# Mutational analysis of a minibinder against a bacterial redox protein

The target is a bacterial redox protein.

Target sequence: MHTEAKHSLSGSVIHTDAPKDHDGEGKDFAPTDLLASSLGTCVITIMAIEAKRRGWKLGNIKIDVYKTMTSEGPRKIKTLVLEIFMPSDLDSQKYKILQNTANDCPVKLNLECSIDIKLKWH

Starting binder sequence: GLMTKLRIDAIPFDEDDEEAIEEVKEEYREEVEELREEYAEDPELANHFVNIQFMHLHLGGGTVYLIIIISKEVPANQ

Backbone model:
């Protein structure tokens, strides 16, 4: 991945720490929320890179990320469910290529042994 | 619940159109501020929290803006 998003990821994510001393009650992005967002942004990034490489215009994409924590034992992320809403005017062949690309995104590959990850395509 | 929802909107721009980008960012800021006002005015929503951040990806000749909105219910017991 060779984008300036890495500068944004390292800098902009830290801005959510500014109100950390006001309460610690989950009113800001928690570290596990940042982890969940990194999966969603990774899926978008790898698809955008593939579309750019192929000369395709990629329309608007929306992802709803649902993070579920464990209820017993050490507290950690149990499940990440991503509902991915692709542009409605994307032809089926391009859609399938982008799906295959996203299934191999690096964050997913690194996390899937310890977190139950589900991608649902729309 | 132990569930948190994030919404990520990805909006591509074919060129560096700073005015169009800022207009889109302002529309999202207004949406989030409207939600915060709604939460503040309704006692049943007083324990809800929403925040927003922006990221961007430079992909050689174009930029994709990522708008990340988190929405949480903070536990009622304090």

Every structure and every effect on binding described here is predicted by computation, not measured.

## Step 1: Arg7Glu

Arg7Glu, in the binder's first strand, gives a design predicted to bind far worse than the starting baseline. Both side chains rest against target Lys62, but glutamate puts a negative charge near target Asp64, and repulsion is a likely cause. The salt bridge from binder Asp14 to target Lys57 also disappears. Arg7 stays.

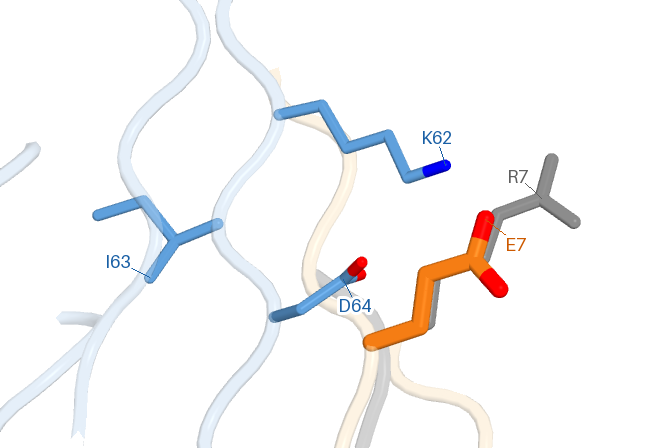
Arg7Glu beside target Lys62, Ile63 and Asp64, with the old side chain gray, the new one orange and target residues blue. The close-ups each come from a single predicted structure, whose polar contacts are dashed; a bond that most other predictions lack is treated as absent in the text.

## Step 2: Ile70Tyr

With Ile70Tyr in the third strand, predicted binding is worse, and the mutation is dropped. Isoleucine lies against target Phe29 and Asp33, whereas tyrosine finds no stable partner, perhaps because its ring is too bulky there. The binder shifts, and its Leu2 loses a backbone hydrogen bond to target Met69.

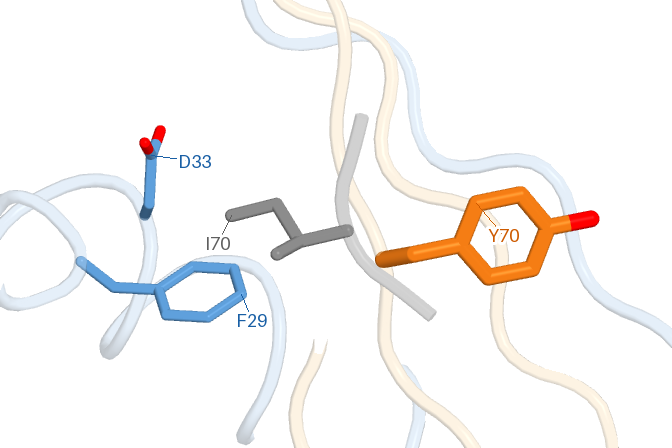
Ile70Tyr with target Phe29 and Asp33.

## Step 3: His56Glu

The second-strand mutation His56Glu leaves predicted binding about the same and is not kept. Neither residue steadily contacts the target in this pose, which may explain the tolerance. Binder Lys5 loses its salt bridge to target Asp64 at no evident cost.

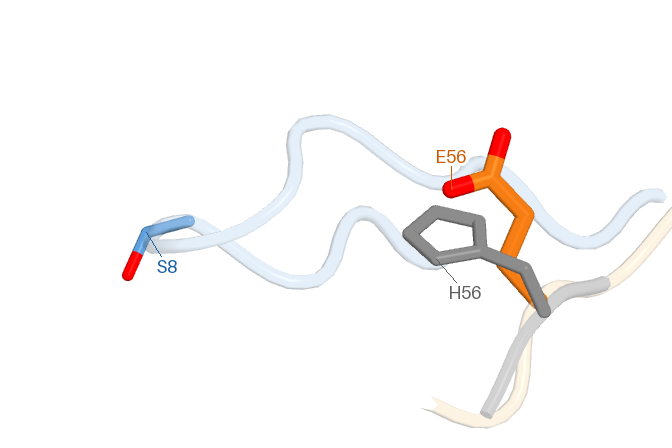
His56Glu with target Ser8.

## Step 4: His58Lys

His58Lys, further along that strand, is predicted to bind much like the baseline. Neither histidine nor lysine engages the target consistently, so the added positive charge appears to have nothing to act on. His58 remains.

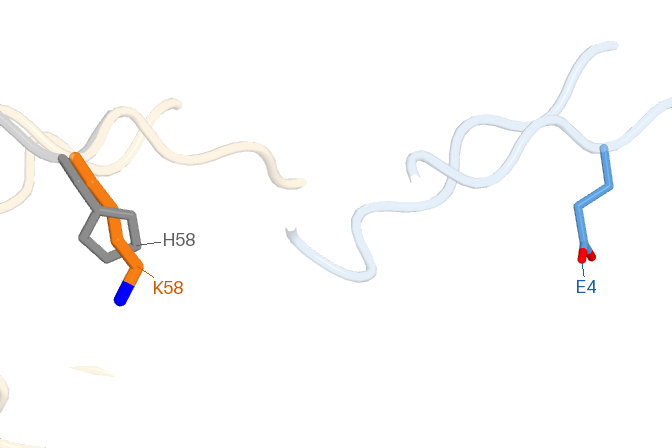
His58Lys with target Glu4.

## Step 5: Ala10Ile

Ala10Ile in the first strand makes predicted binding far worse and is discarded. Alanine nestles against target Ile44 and Ile61, and its backbone hydrogen-bonds to that of Ile61. With isoleucine, the binder cannot be placed reliably. A plausible reading is that a larger, branched side chain does not fit beneath the paired strands.

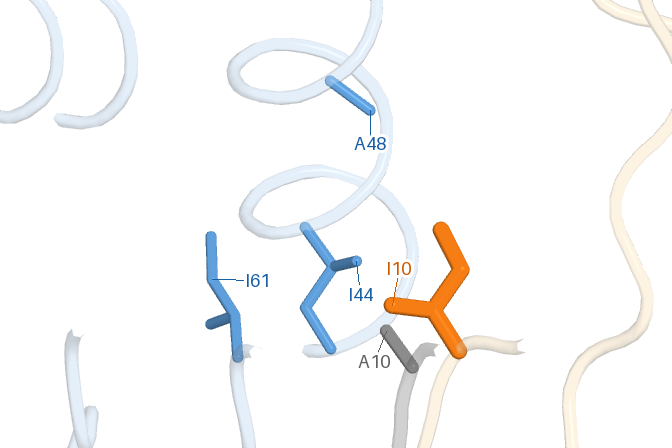
Ala10Ile with target Ile44, Ala48 and Ile61.

## Step 6: Ile68Gln

After Ile68Gln in the third strand, predicted binding is essentially unchanged. A hydrophobic contact with target Phe29 gives way to a hydrogen bond with target Ser37, while binder Leu6 trades its packing against target Val65 for Ser37. Gains and losses may simply cancel, and the baseline keeps Ile68.

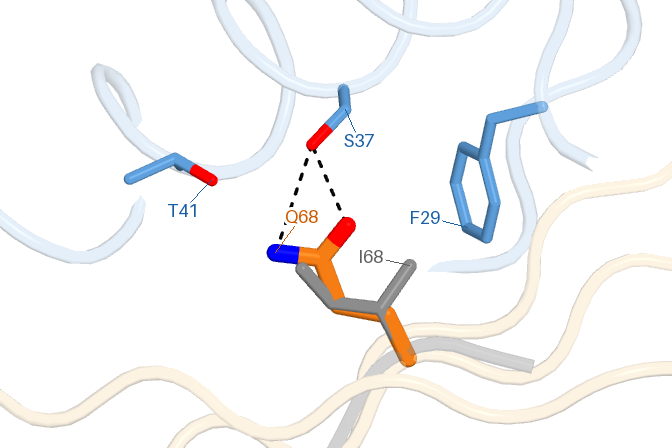
Ile68Gln with target Phe29, Ser37 and Thr41.

## Step 7: Leu6Val

The first-strand variant Leu6Val is predicted to bind worse, so leucine stays. Valine preserves the backbone hydrogen bond to target Val65 but loses leucine's side-chain contacts with target Phe29 and Val65, probably because it is too short. The pose shifts, and contacts at both ends of the strand are lost.

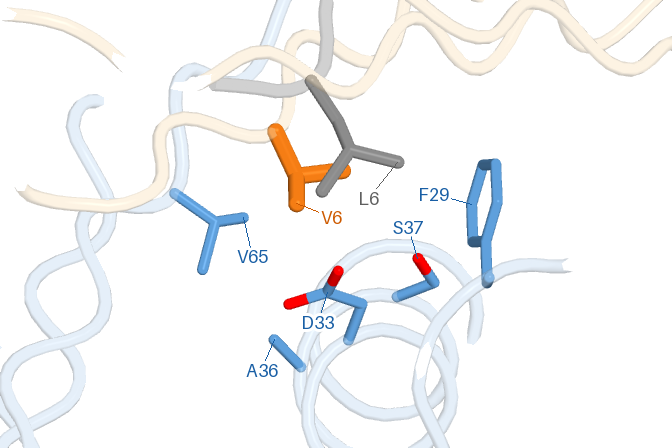
Leu6Val with target Phe29, Asp33, Ala36, Ser37 and Val65.

## Step 8: Ile8Tyr and Ile68Val

Together, Ile8Tyr in the first strand and Ile68Val in the third give far worse predicted binding, and neither is retained. In the baseline, binder Ile8 sits against Gly40 and Ile44 of a target helix and pairs its backbone with target Ile63, while binder Ile68 touches target Phe29. The double mutant has no dependable pose. Crowding of tyrosine against the helix is the likelier cause, since position 68 tolerates glutamine, but neither mutation is tested alone.

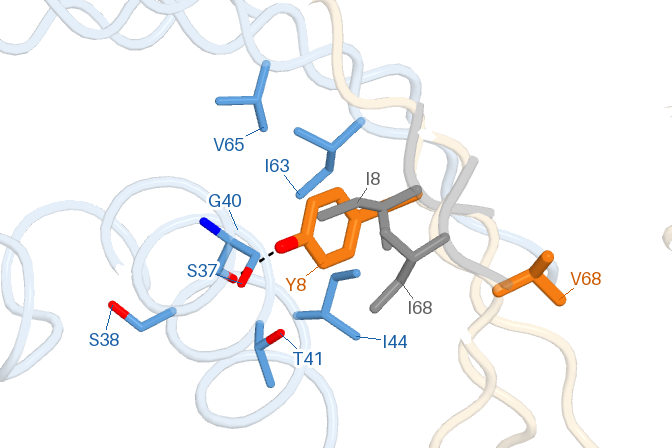
Ile8Tyr and Ile68Val with target Ser37, Gly40, Thr41, Ile44, Ile63 and Val65.

## Step 9: Ser71Leu

Ser71Leu, in the third strand, is predicted to bind better and becomes the baseline. Serine has no lasting target contact, whereas leucine reaches target Phe29 and Asp33. Covering the aromatic ring with a nonpolar side chain probably helps.

The binder also settles differently: its Ile69 now meets target Phe29 and its Tyr65 meets target Ala48, while its Leu2, Arg7 and Pro12 each lose a contact. The gain may therefore belong partly to the new pose.

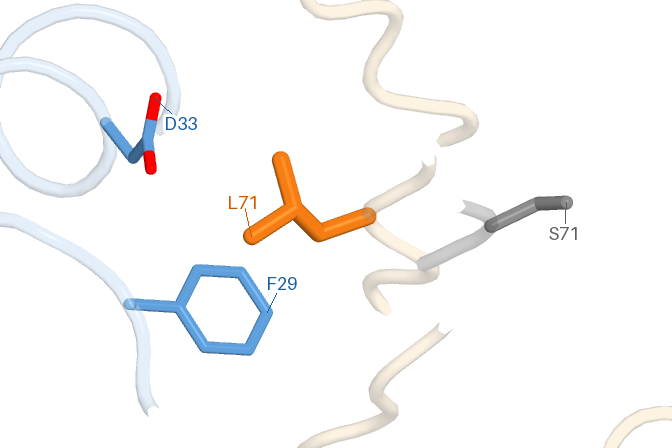
Ser71Leu with target Phe29 and Asp33.

## Step 10: His58Leu

His58Leu in the second strand makes no appreciable difference to predicted binding and is set aside. Unlike histidine, leucine settles against target Gly11, but a glycine presumably offers little surface to bury.

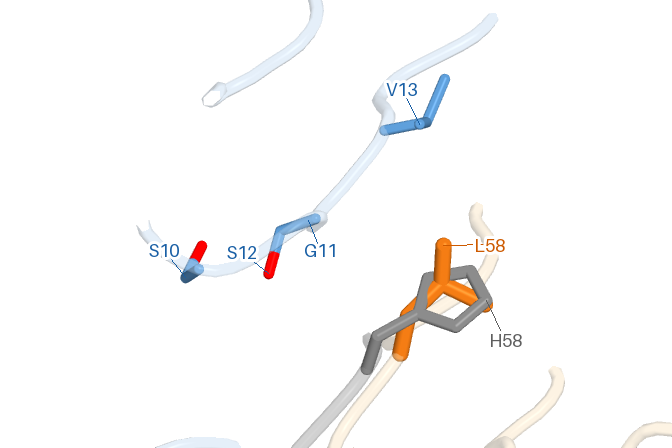
His58Leu with target Ser10, Gly11, Ser12 and Val13.

## Step 11: Phe49Tyr

Phe49Tyr, in a binder loop, is predicted to bind about as well as the baseline. Either ring leans on target Lys27, and the extra hydroxyl finds no partner, consistent with a neutral exchange. The mutation is not adopted.

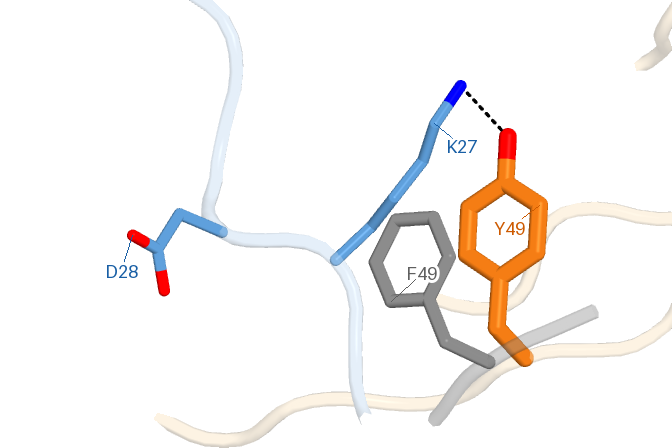
Phe49Tyr with target Lys27 and Asp28.

## Step 12: Arg36Tyr

With Arg36Tyr in the binder's first helix, predicted binding holds level. Tyrosine touches target His22 where arginine has no steady contact, but the addition apparently contributes little. The baseline is unchanged.

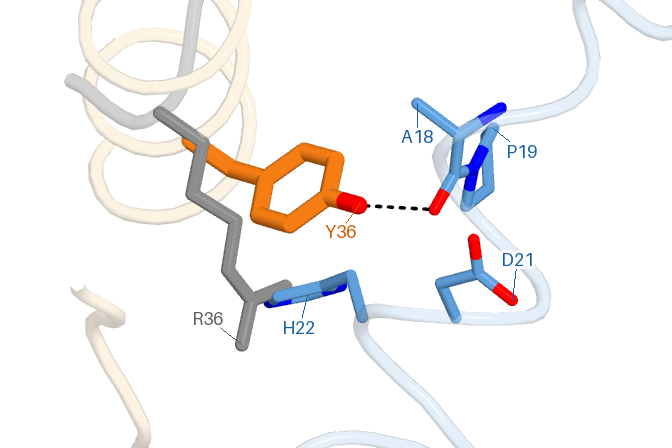
Arg36Tyr with target Ala18, Pro19, Asp21 and His22.

## Step 13: Lys5Leu and Pro12Glu

Combining Lys5Leu and Pro12Glu in the first strand gives better predicted binding, and both enter the baseline. Leu5 keeps lysine's packing against target Asp64 and Tyr66 but gives up the salt bridge to Asp64. Glu12 retains proline's contact with target Gly59, and adds a salt bridge to target Lys57, a hydrogen bond to the Gly59 backbone and another from its own backbone to target Asn60.

Elsewhere, binder Asp14 pairs with target Lys57, and binder Tyr65 hydrogen-bonds to the Gly59 backbone. This richer polar network on the target loop could explain the gain, although the two mutations cannot be credited separately.

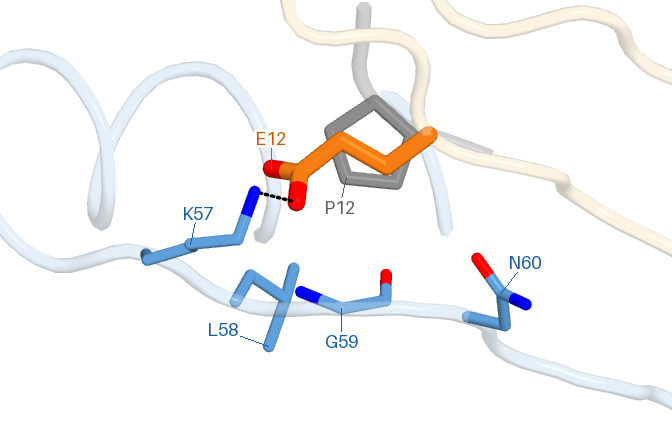
Pro12Glu with target Lys57, Leu58, Gly59 and Asn60.

## Step 14: Phe49Glu

The loop mutation Phe49Glu yields a design predicted to bind better, and it is carried forward. Local contacts do not explain this: phenylalanine's contact with target Lys27 is lost, and glutamate forms no stable replacement. The benefit may be indirect, since binder Leu6, Leu57 and His58 gain contacts with target Ser37, Ile14 and His15, respectively.

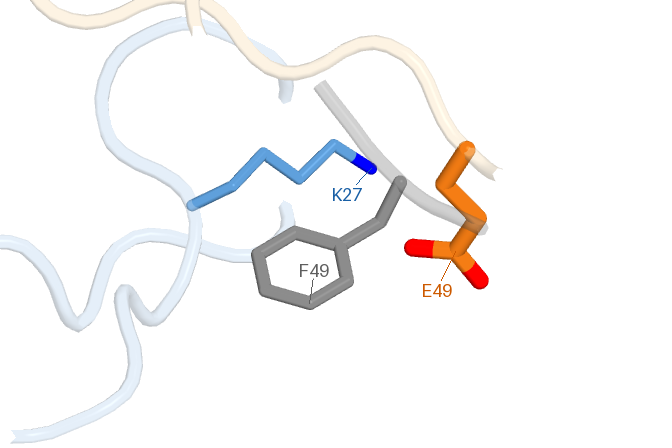
Phe49Glu with target Lys27.

## Step 15: Arg29Tyr

Arg29Tyr, in the first helix, is predicted to bind far worse and is rejected. Arginine forms a salt bridge with target Glu25, which uncharged tyrosine cannot reproduce. The pose shifts, separating binder Asn51 from target Phe29 and binder Leu57 from target Ile14. The charge pair thus seems to help orient the binder.

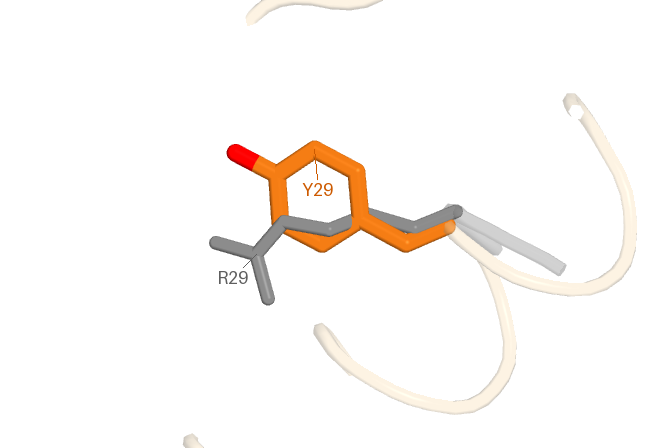
Arg29Tyr, with the old binder laid onto the new pose and no target residue near enough to draw.

## Step 16: Leu5Lys and Leu71Phe

When the first-strand reversion Leu5Lys accompanies Leu71Phe in the third strand, predicted binding is worse, so both leucines stay. Lys5 still lies against target Asp64 and Tyr66 but does not recover its earlier salt bridge. Phe71 keeps the contacts with target Phe29 and Asp33 and adds Ser37. With no contact lost, the cause is unclear, and either mutation could be responsible.

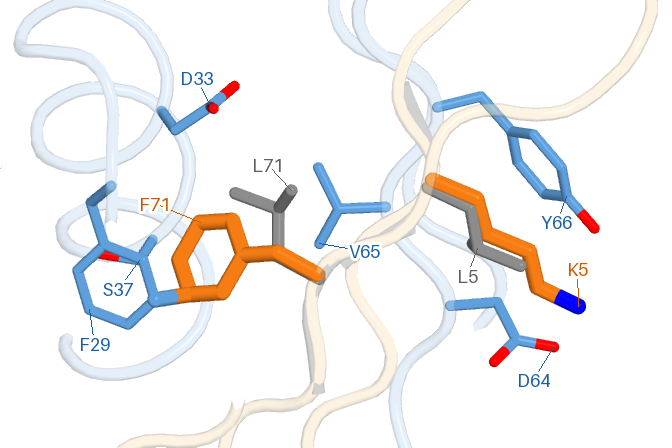
Leu5Lys and Leu71Phe with target Phe29, Asp33, Ser37, Asp64, Val65 and Tyr66, the old binder laid onto the new pose.

## Step 17: Asp9Glu and Tyr65Asn

Asp9Glu in the first strand and Tyr65Asn in the third together lead to worse predicted binding, and neither is kept. Asp9 only grazes target Ile61 and Lys62, while the longer glutamate rests against Lys62. Asn65 loses tyrosine's hydrogen bond to the backbone of target Gly59 and merely brushes target Ala48. The binder's second strand also loses packing against target Ile14 and His15. Asparagine's shorter reach is a plausible cause, but it is not isolated.

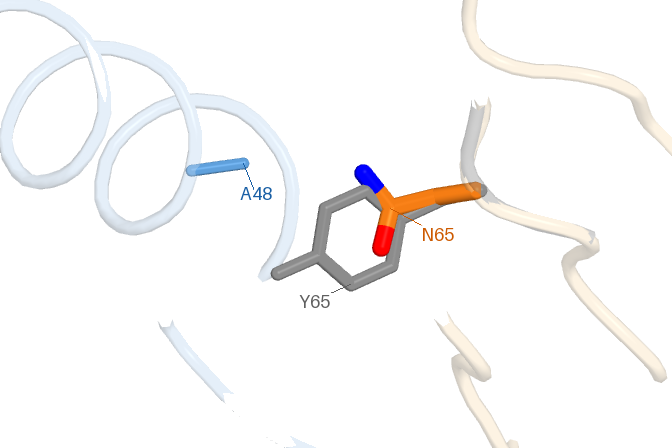
Tyr65Asn with target Ala48, the old binder laid onto the new pose.

## The final design and what the predictions favor

The best design is the baseline from step 14, carrying Lys5Leu, Pro12Glu, Phe49Glu and Ser71Leu. It is predicted to bind far better than the starting design, and its interface is modelled with confidence.

Final binder sequence: GLMTLLRIDAIEFDEDDEEAIEEVKEEYREEVEELREEYAEDPELANHEVNIQFMHLHLGGGTVYLIIIILKEVPANQ

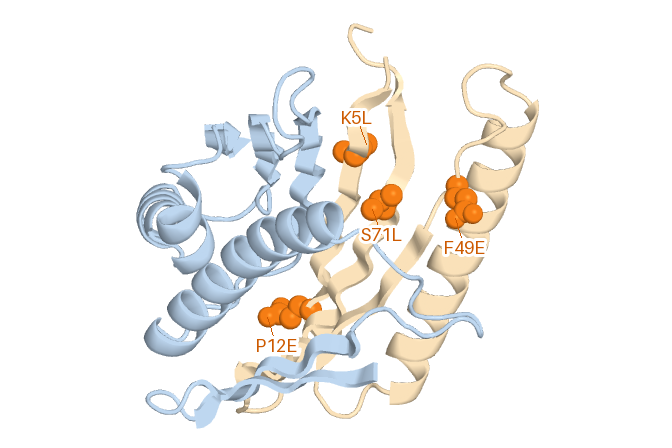
The final complex, with the target pale blue, the binder pale orange and side chains that differ from the start as orange spheres.

The predictions favor a binder that pairs backbones with two target strands. Binder Thr4, Leu6, Ile8 and Ala10 hydrogen-bond to target Lys67, Val65, Ile63 and Ile61, while binder His56 and His58 pair with target His15 and Val13. Along the first strand, side-chain size appears critical: the models prefer leucine's reach at position 6, a small residue at 10 and probably an aliphatic one at 8, the last two facing target Ile44.

Around these strands, the predictions favor leucine at binder position 71 against target Phe29 and arginine at 29 opposite target Glu25. Leucine at 5 and glutamate at 12 are supported as a pair, and tyrosine at 65 may help hold the target loop at Gly59. Glutamate is preferred to an aromatic residue at 49, despite having no steady partner.

The changes to avoid, each judged in the baseline where it is tried, are a negative charge at binder position 7 near target Asp64, a shorter side chain at 6, added bulk at 10 and probably 8, tyrosine at 70, and loss of the positive charge at 29.